A phenylalanine on a strand of the target, a minor tail protein, lay at the heart of this site, where a loop and helices 3 and 4 of an 88-residue minibinder gathered around its ring.

Target sequence: MSLRTFKQDPDAVLDYTLNWASWLAPGDTITSATATVSPSGGLTVGTVSNTVDAVTVWVQAGTAGNKYDVTVHVITNGGREDDRTFTVEIKEM

Starting binder: SLSLREQARLLMRNIRRNLREFAANGMSPKIHRGLVDLVAATPSGGLDVDIMQEAMADAKKSPKLLRIFDSFQDNVEEARNVFYKMRQ

All structures and shifts in binding described here came from computation, not experiment. Each step was compared with the parent, meaning the best design up to that point.

## Step 1: L47V and D74Y

Together, L47V and D74Y ranked worse than the parent. In the binder's loop, valine kept Leu47's backbone hydrogen bonds to target Asp15 and Thr17 and still touched Tyr16, but no longer reached Phe6. On helix 4, tyrosine gave up Asp74's salt bridge to target Lys7, and binder Glu77 lost its bridge to that lysine too. Either mutation could have been responsible, and neither was kept.

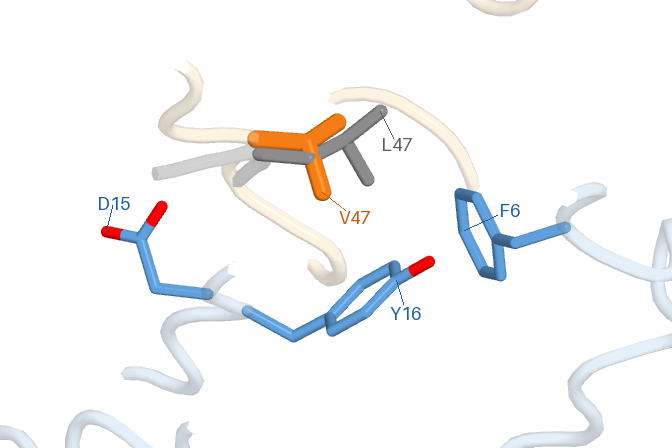
L47V is shown near target Phe6, Asp15 and Tyr16, with the old side chain gray, the new one orange and the target residues blue. Here and below, any dashes link polar atoms that lie close in one sampled model; the text goes by what most predictions agree on, which may be fewer bonds.

## Step 2: R80M

Predicted affinity fell with R80M. Arg80, on binder helix 4, had rested against target Leu14 while giving Asp15 a salt bridge and a hydrogen bond to its backbone. Methionine preserved only the Leu14 contact, which suggested that arginine's charged tip mattered.

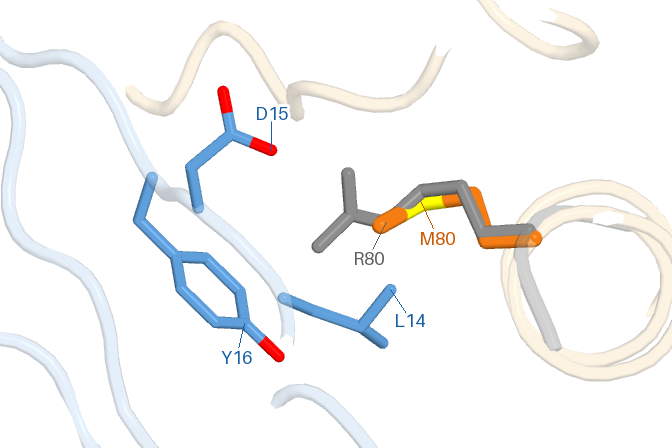
R80M is shown with target Leu14, Asp15 and Tyr16.

## Step 3: K60E and E78D

The pair K60E and E78D left the ranking about level, so the parent stayed. Position 60 on binder helix 3 had no lasting target contact with either charge, and position 78 on helix 4 only grazed target Met93 before and after.

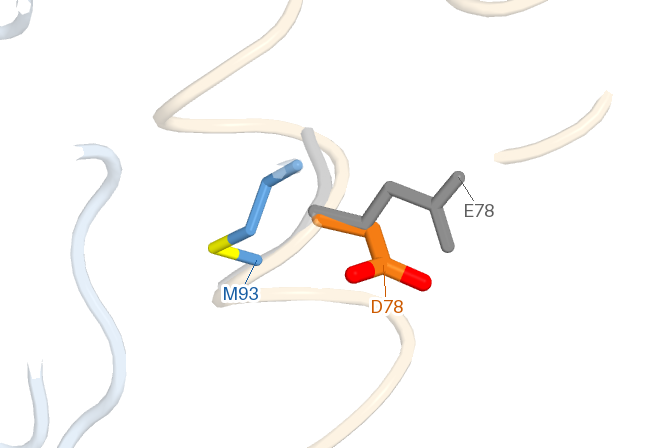
E78D is shown beside target Met93.

## Step 4: Q73V and Y84I

With Q73V and Y84I, both on helix 4, the design ranked far worse. Valine still leaned on target Arg4 but could not replace Gln73's hydrogen bonds to Arg4 and the Thr5 backbone. Binder Tyr84 had covered target Ala12, Val13 and Leu14, whereas isoleucine reached only Leu14. A new salt bridge from binder Asp74 to target Arg4 evidently did not compensate, though this step alone could not apportion the loss.

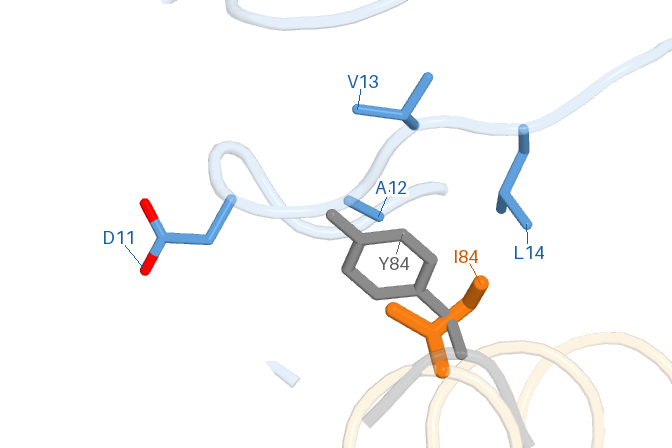
Y84I is shown with target Asp11, Ala12, Val13 and Leu14.

## Step 5: Q73A and E77D

Predicted affinity rose with Q73A and E77D, and this design became the parent. Alanine stayed against target Arg4 while shedding the glutamine's hydrogen bonds. Asp77 lacked the glutamate's salt bridge to target Lys7 but still touched Phe6 and Lys7 and bonded to the Lys7 backbone.

Nearby, binder Asp74 gained a salt bridge to target Arg4, and binder Asn81 picked up target Gln8 and a hydrogen bond to the Lys7 backbone. Shorter side chains may have let helix 4 settle better along the target, but neither mutation was tested alone.

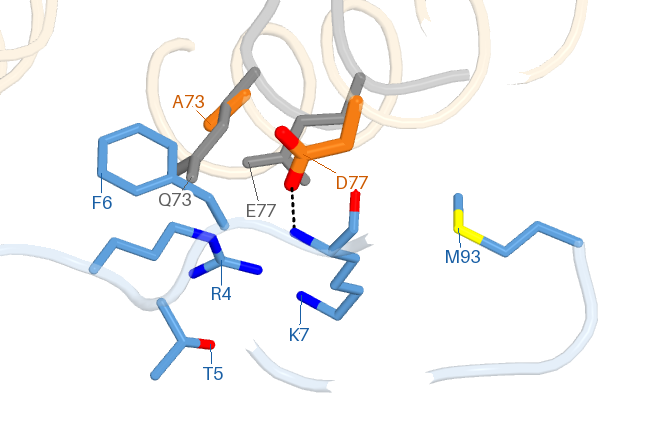
Q73A and E77D are shown with target Arg4, Thr5, Phe6 and Lys7.

## Step 6: N81T

N81T made little difference to the ranking and was not retained. On helix 4, threonine kept the hydrogen bond to the target's Asp9 backbone and the contact with Met93, but let go of Lys7 and Gln8. New packing against target Asp9, which also formed a salt bridge with binder Lys85, may have balanced the exchange.

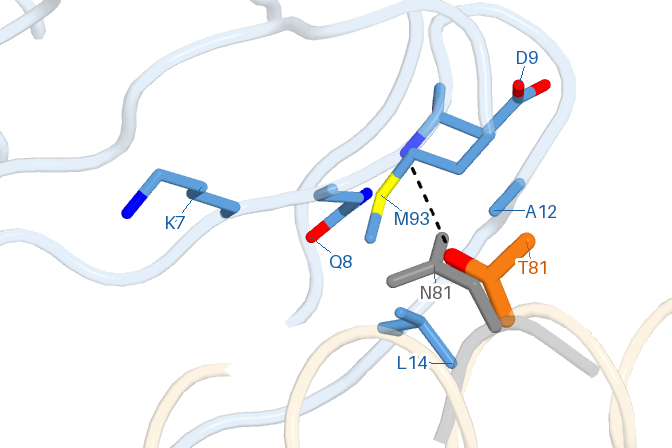
N81T is shown among target Lys7, Gln8, Asp9 and Met93.

## Step 7: Y84I

On its own, Y84I sent predicted affinity sharply down. Isoleucine touched target Ala12 and Leu14 but missed Val13. A compact, branched side chain probably could not cover this loop-to-strand junction as the broad tyrosine ring had, which could also explain much of the loss in step 4.

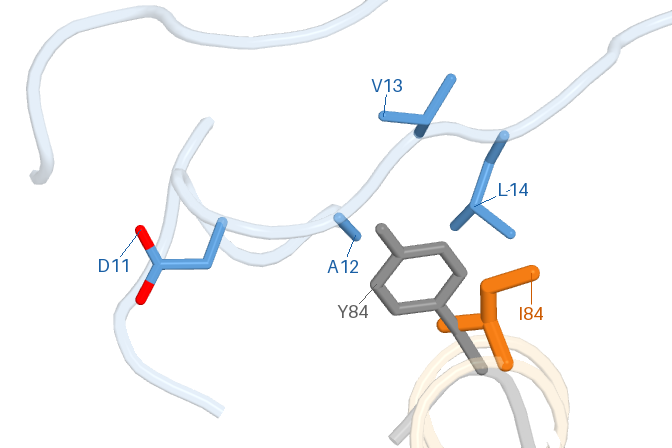
Y84I is shown against the target stretch from Asp11 to Leu14.

## Step 8: D77L

The D77L variant ranked worse. Leucine still met target Phe6 but lost the packing against Lys7 and the hydrogen bond to its backbone, and binder Asp74 lost its Lys7 salt bridge as well. A bulky nonpolar group seemed poorly suited to this spot beside the lysine.

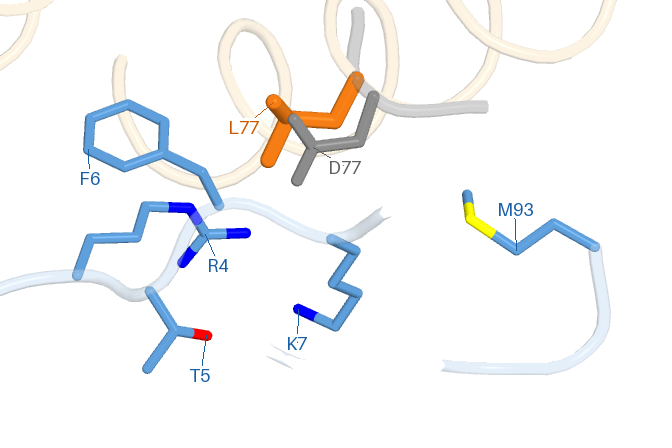
D77L is shown with target Arg4, Phe6 and Lys7.

## Step 9: D74E

Predicted affinity held roughly steady with D74E, and the parent was retained. Binder Asp74 had bridged target Arg4 and Lys7, while the longer glutamate lay against Lys7 and paired with Lys7 and Lys91. Swapping one positive partner for another was apparently an even trade.

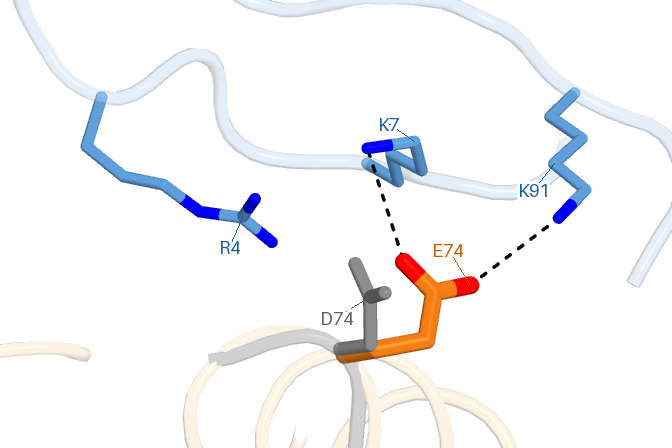
D74E is shown among target Arg4, Lys7 and Lys91.

## Step 10: N81H

N81H ranked alongside the parent and did not replace it. Histidine rested on target Asp9 and Met93 without asparagine's hydrogen bonds to the Lys7 and Asp9 backbone, and binder Lys85 lost its bond to the target's Met93 backbone. Those bonds appeared dispensable, or replaceable by packing.

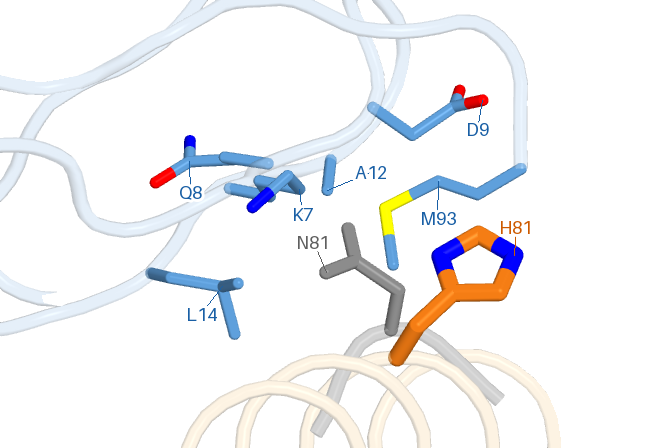
N81H is shown near target Lys7, Gln8, Asp9 and Met93.

## Step 11: D77A

The ranking scarcely moved with D77A, so aspartate stayed. Alanine still touched target Lys7 but lost Phe6, and neither it nor binder Asn81 bonded to the Lys7 backbone. Leucine's penalty in step 8 therefore more likely came from its shape and nonpolar bulk than from a missing hydrogen bond.

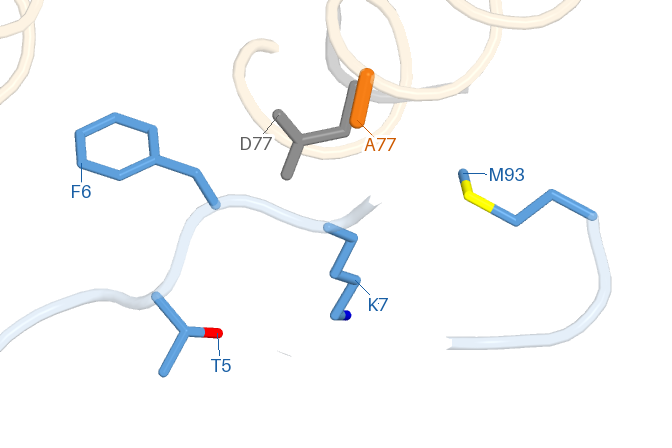
D77A is shown with target Thr5, Phe6 and Lys7.

## Step 12: M52L

M52L lowered predicted affinity. Both side chains reached from binder helix 3 to target Phe6, so the contacts did not explain the drop. Flexible, unbranched methionine may simply have fitted the ring better.

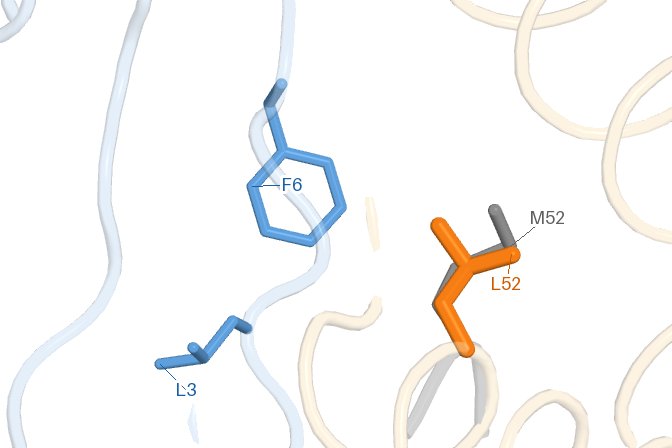
M52L is shown beside target Leu3 and Phe6.

## Step 13: D50T

D50T ranked better and was carried forward into a new parent. On helix 3, threonine still touched target Asn19 and bonded to its backbone, but gave up aspartate's contact with Leu18 and salt bridge with Arg84. Binder Met56 also lost touch with target Leu3. These losses offered no explanation for the gain, although a neutral side chain may have been cheaper to shield from water than a charged one.

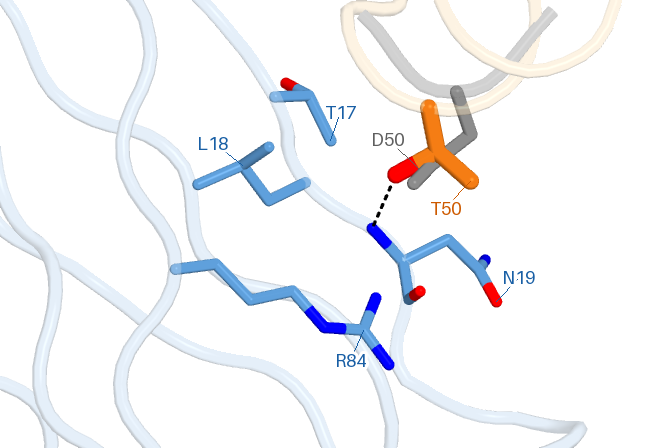
D50T is shown with target Thr17, Leu18, Asn19 and Arg84.

## Step 14: L66A and E78D

Combining L66A and E78D left predicted affinity about where it was, and neither was adopted. On helix 4, position 66 had no persistent target contact either way. Shortening Glu78 loosened its packing against target Met93, while binder Arg80 gained a hydrogen bond to target Tyr16.

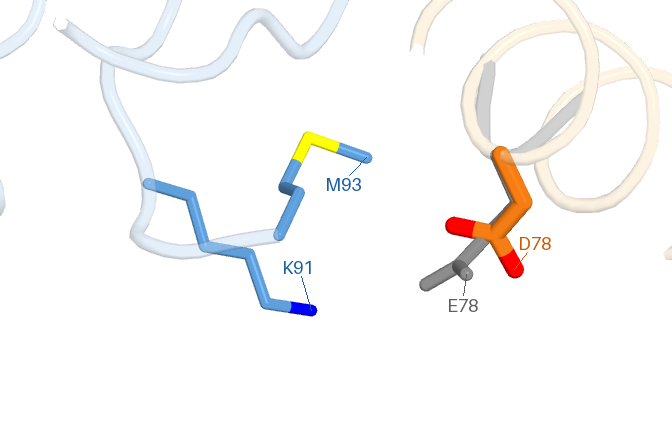
E78D is shown near target Lys91 and Met93.

## Step 15: V49F

With V49F, the binder ranked worse. Val49 on helix 3 had nestled among target Phe6, Tyr16, Thr17, Leu18 and Phe86. Phenylalanine kept the backbone hydrogen bond to Thr17 but no longer packed against Tyr16 or Thr17.

Farther away, binder Arg80 exchanged its salt bridge with target Asp15 for a hydrogen bond to Tyr16, and binder Met56 and Lys60 reached target Leu3 and Met1, respectively. Such scattered changes suggested that the oversized ring had shifted the binder.

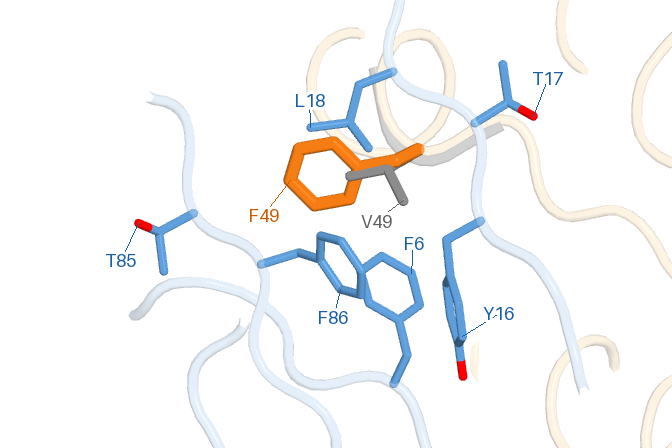
V49F is shown among target Phe6, Tyr16, Thr17, Leu18 and Phe86.

## Step 16: L47F and E78W

L47F with E78W ranked about the same, leaving the parent in place. In the loop, phenylalanine kept leucine's contacts with target Phe6 and Tyr16 and the backbone bond to Thr17, though not that to Asp15. Tryptophan lay on target Met93, as glutamate had. Binder Asp74 lost its salt bridges to target Arg4 and Lys7, while binder Asp77 gained one to Lys7. Opposing effects may have cancelled out.

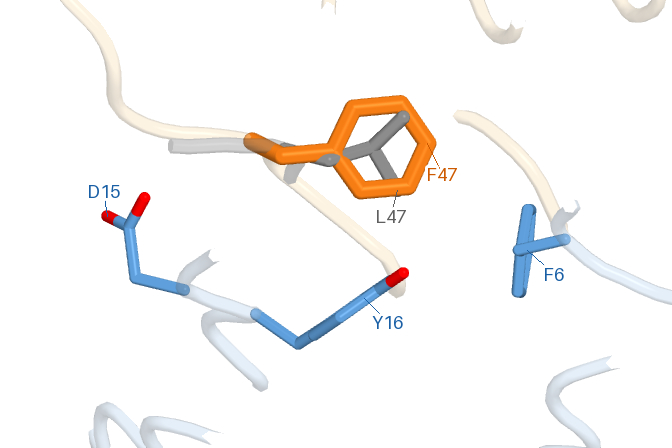
L47F is shown with target Phe6, Asp15 and Tyr16.

## What the predictions favored

The best design came from step 13. It carried D50T, Q73A and E77D, had a confidently modelled interface and ranked far better than the start.

Final binder: SLSLREQARLLMRNIRRNLREFAANGMSPKIHRGLVDLVAATPSGGLDVTIMQEAMADAKKSPKLLRIFDSFADNVDEARNVFYKMRQ

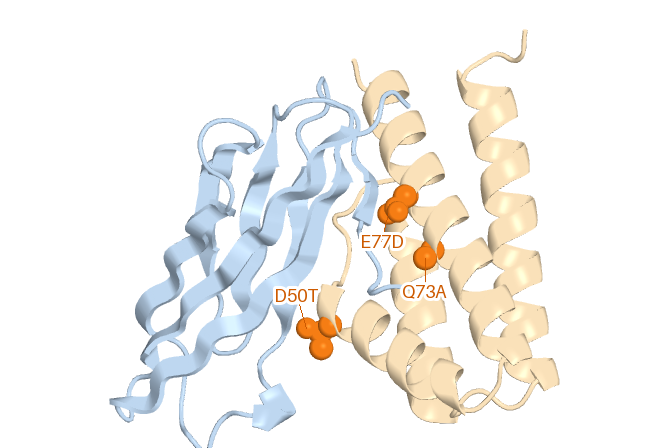
The whole final complex is shown with the target pale blue, the binder pale orange and the side chains that differ from the start as orange spheres.

Around target Phe6 and Tyr16, the predictions favored closely fitted hydrophobic side chains on the binder: a small valine at 49, methionine at 52 and probably a residue at 47 long enough to reach Phe6, with the backbone at 47 and 49 bonded to the target strand. On helix 4, they favored Tyr84 spread over target Ala12 to Leu14, and Arg80 paired with target Asp15.

Threonine was preferred to aspartate at binder position 50, as was the shorter Ala73 and Asp77 pair to glutamine and glutamate. Positions 60, 66, 78 and 81 tolerated the replacements tried, and 74 accepted either acid. The predictions argued against phenylalanine at 49, leucine at 52 or 77, methionine at 80 and, most strongly, trading the aromatic ring at 84 for isoleucine.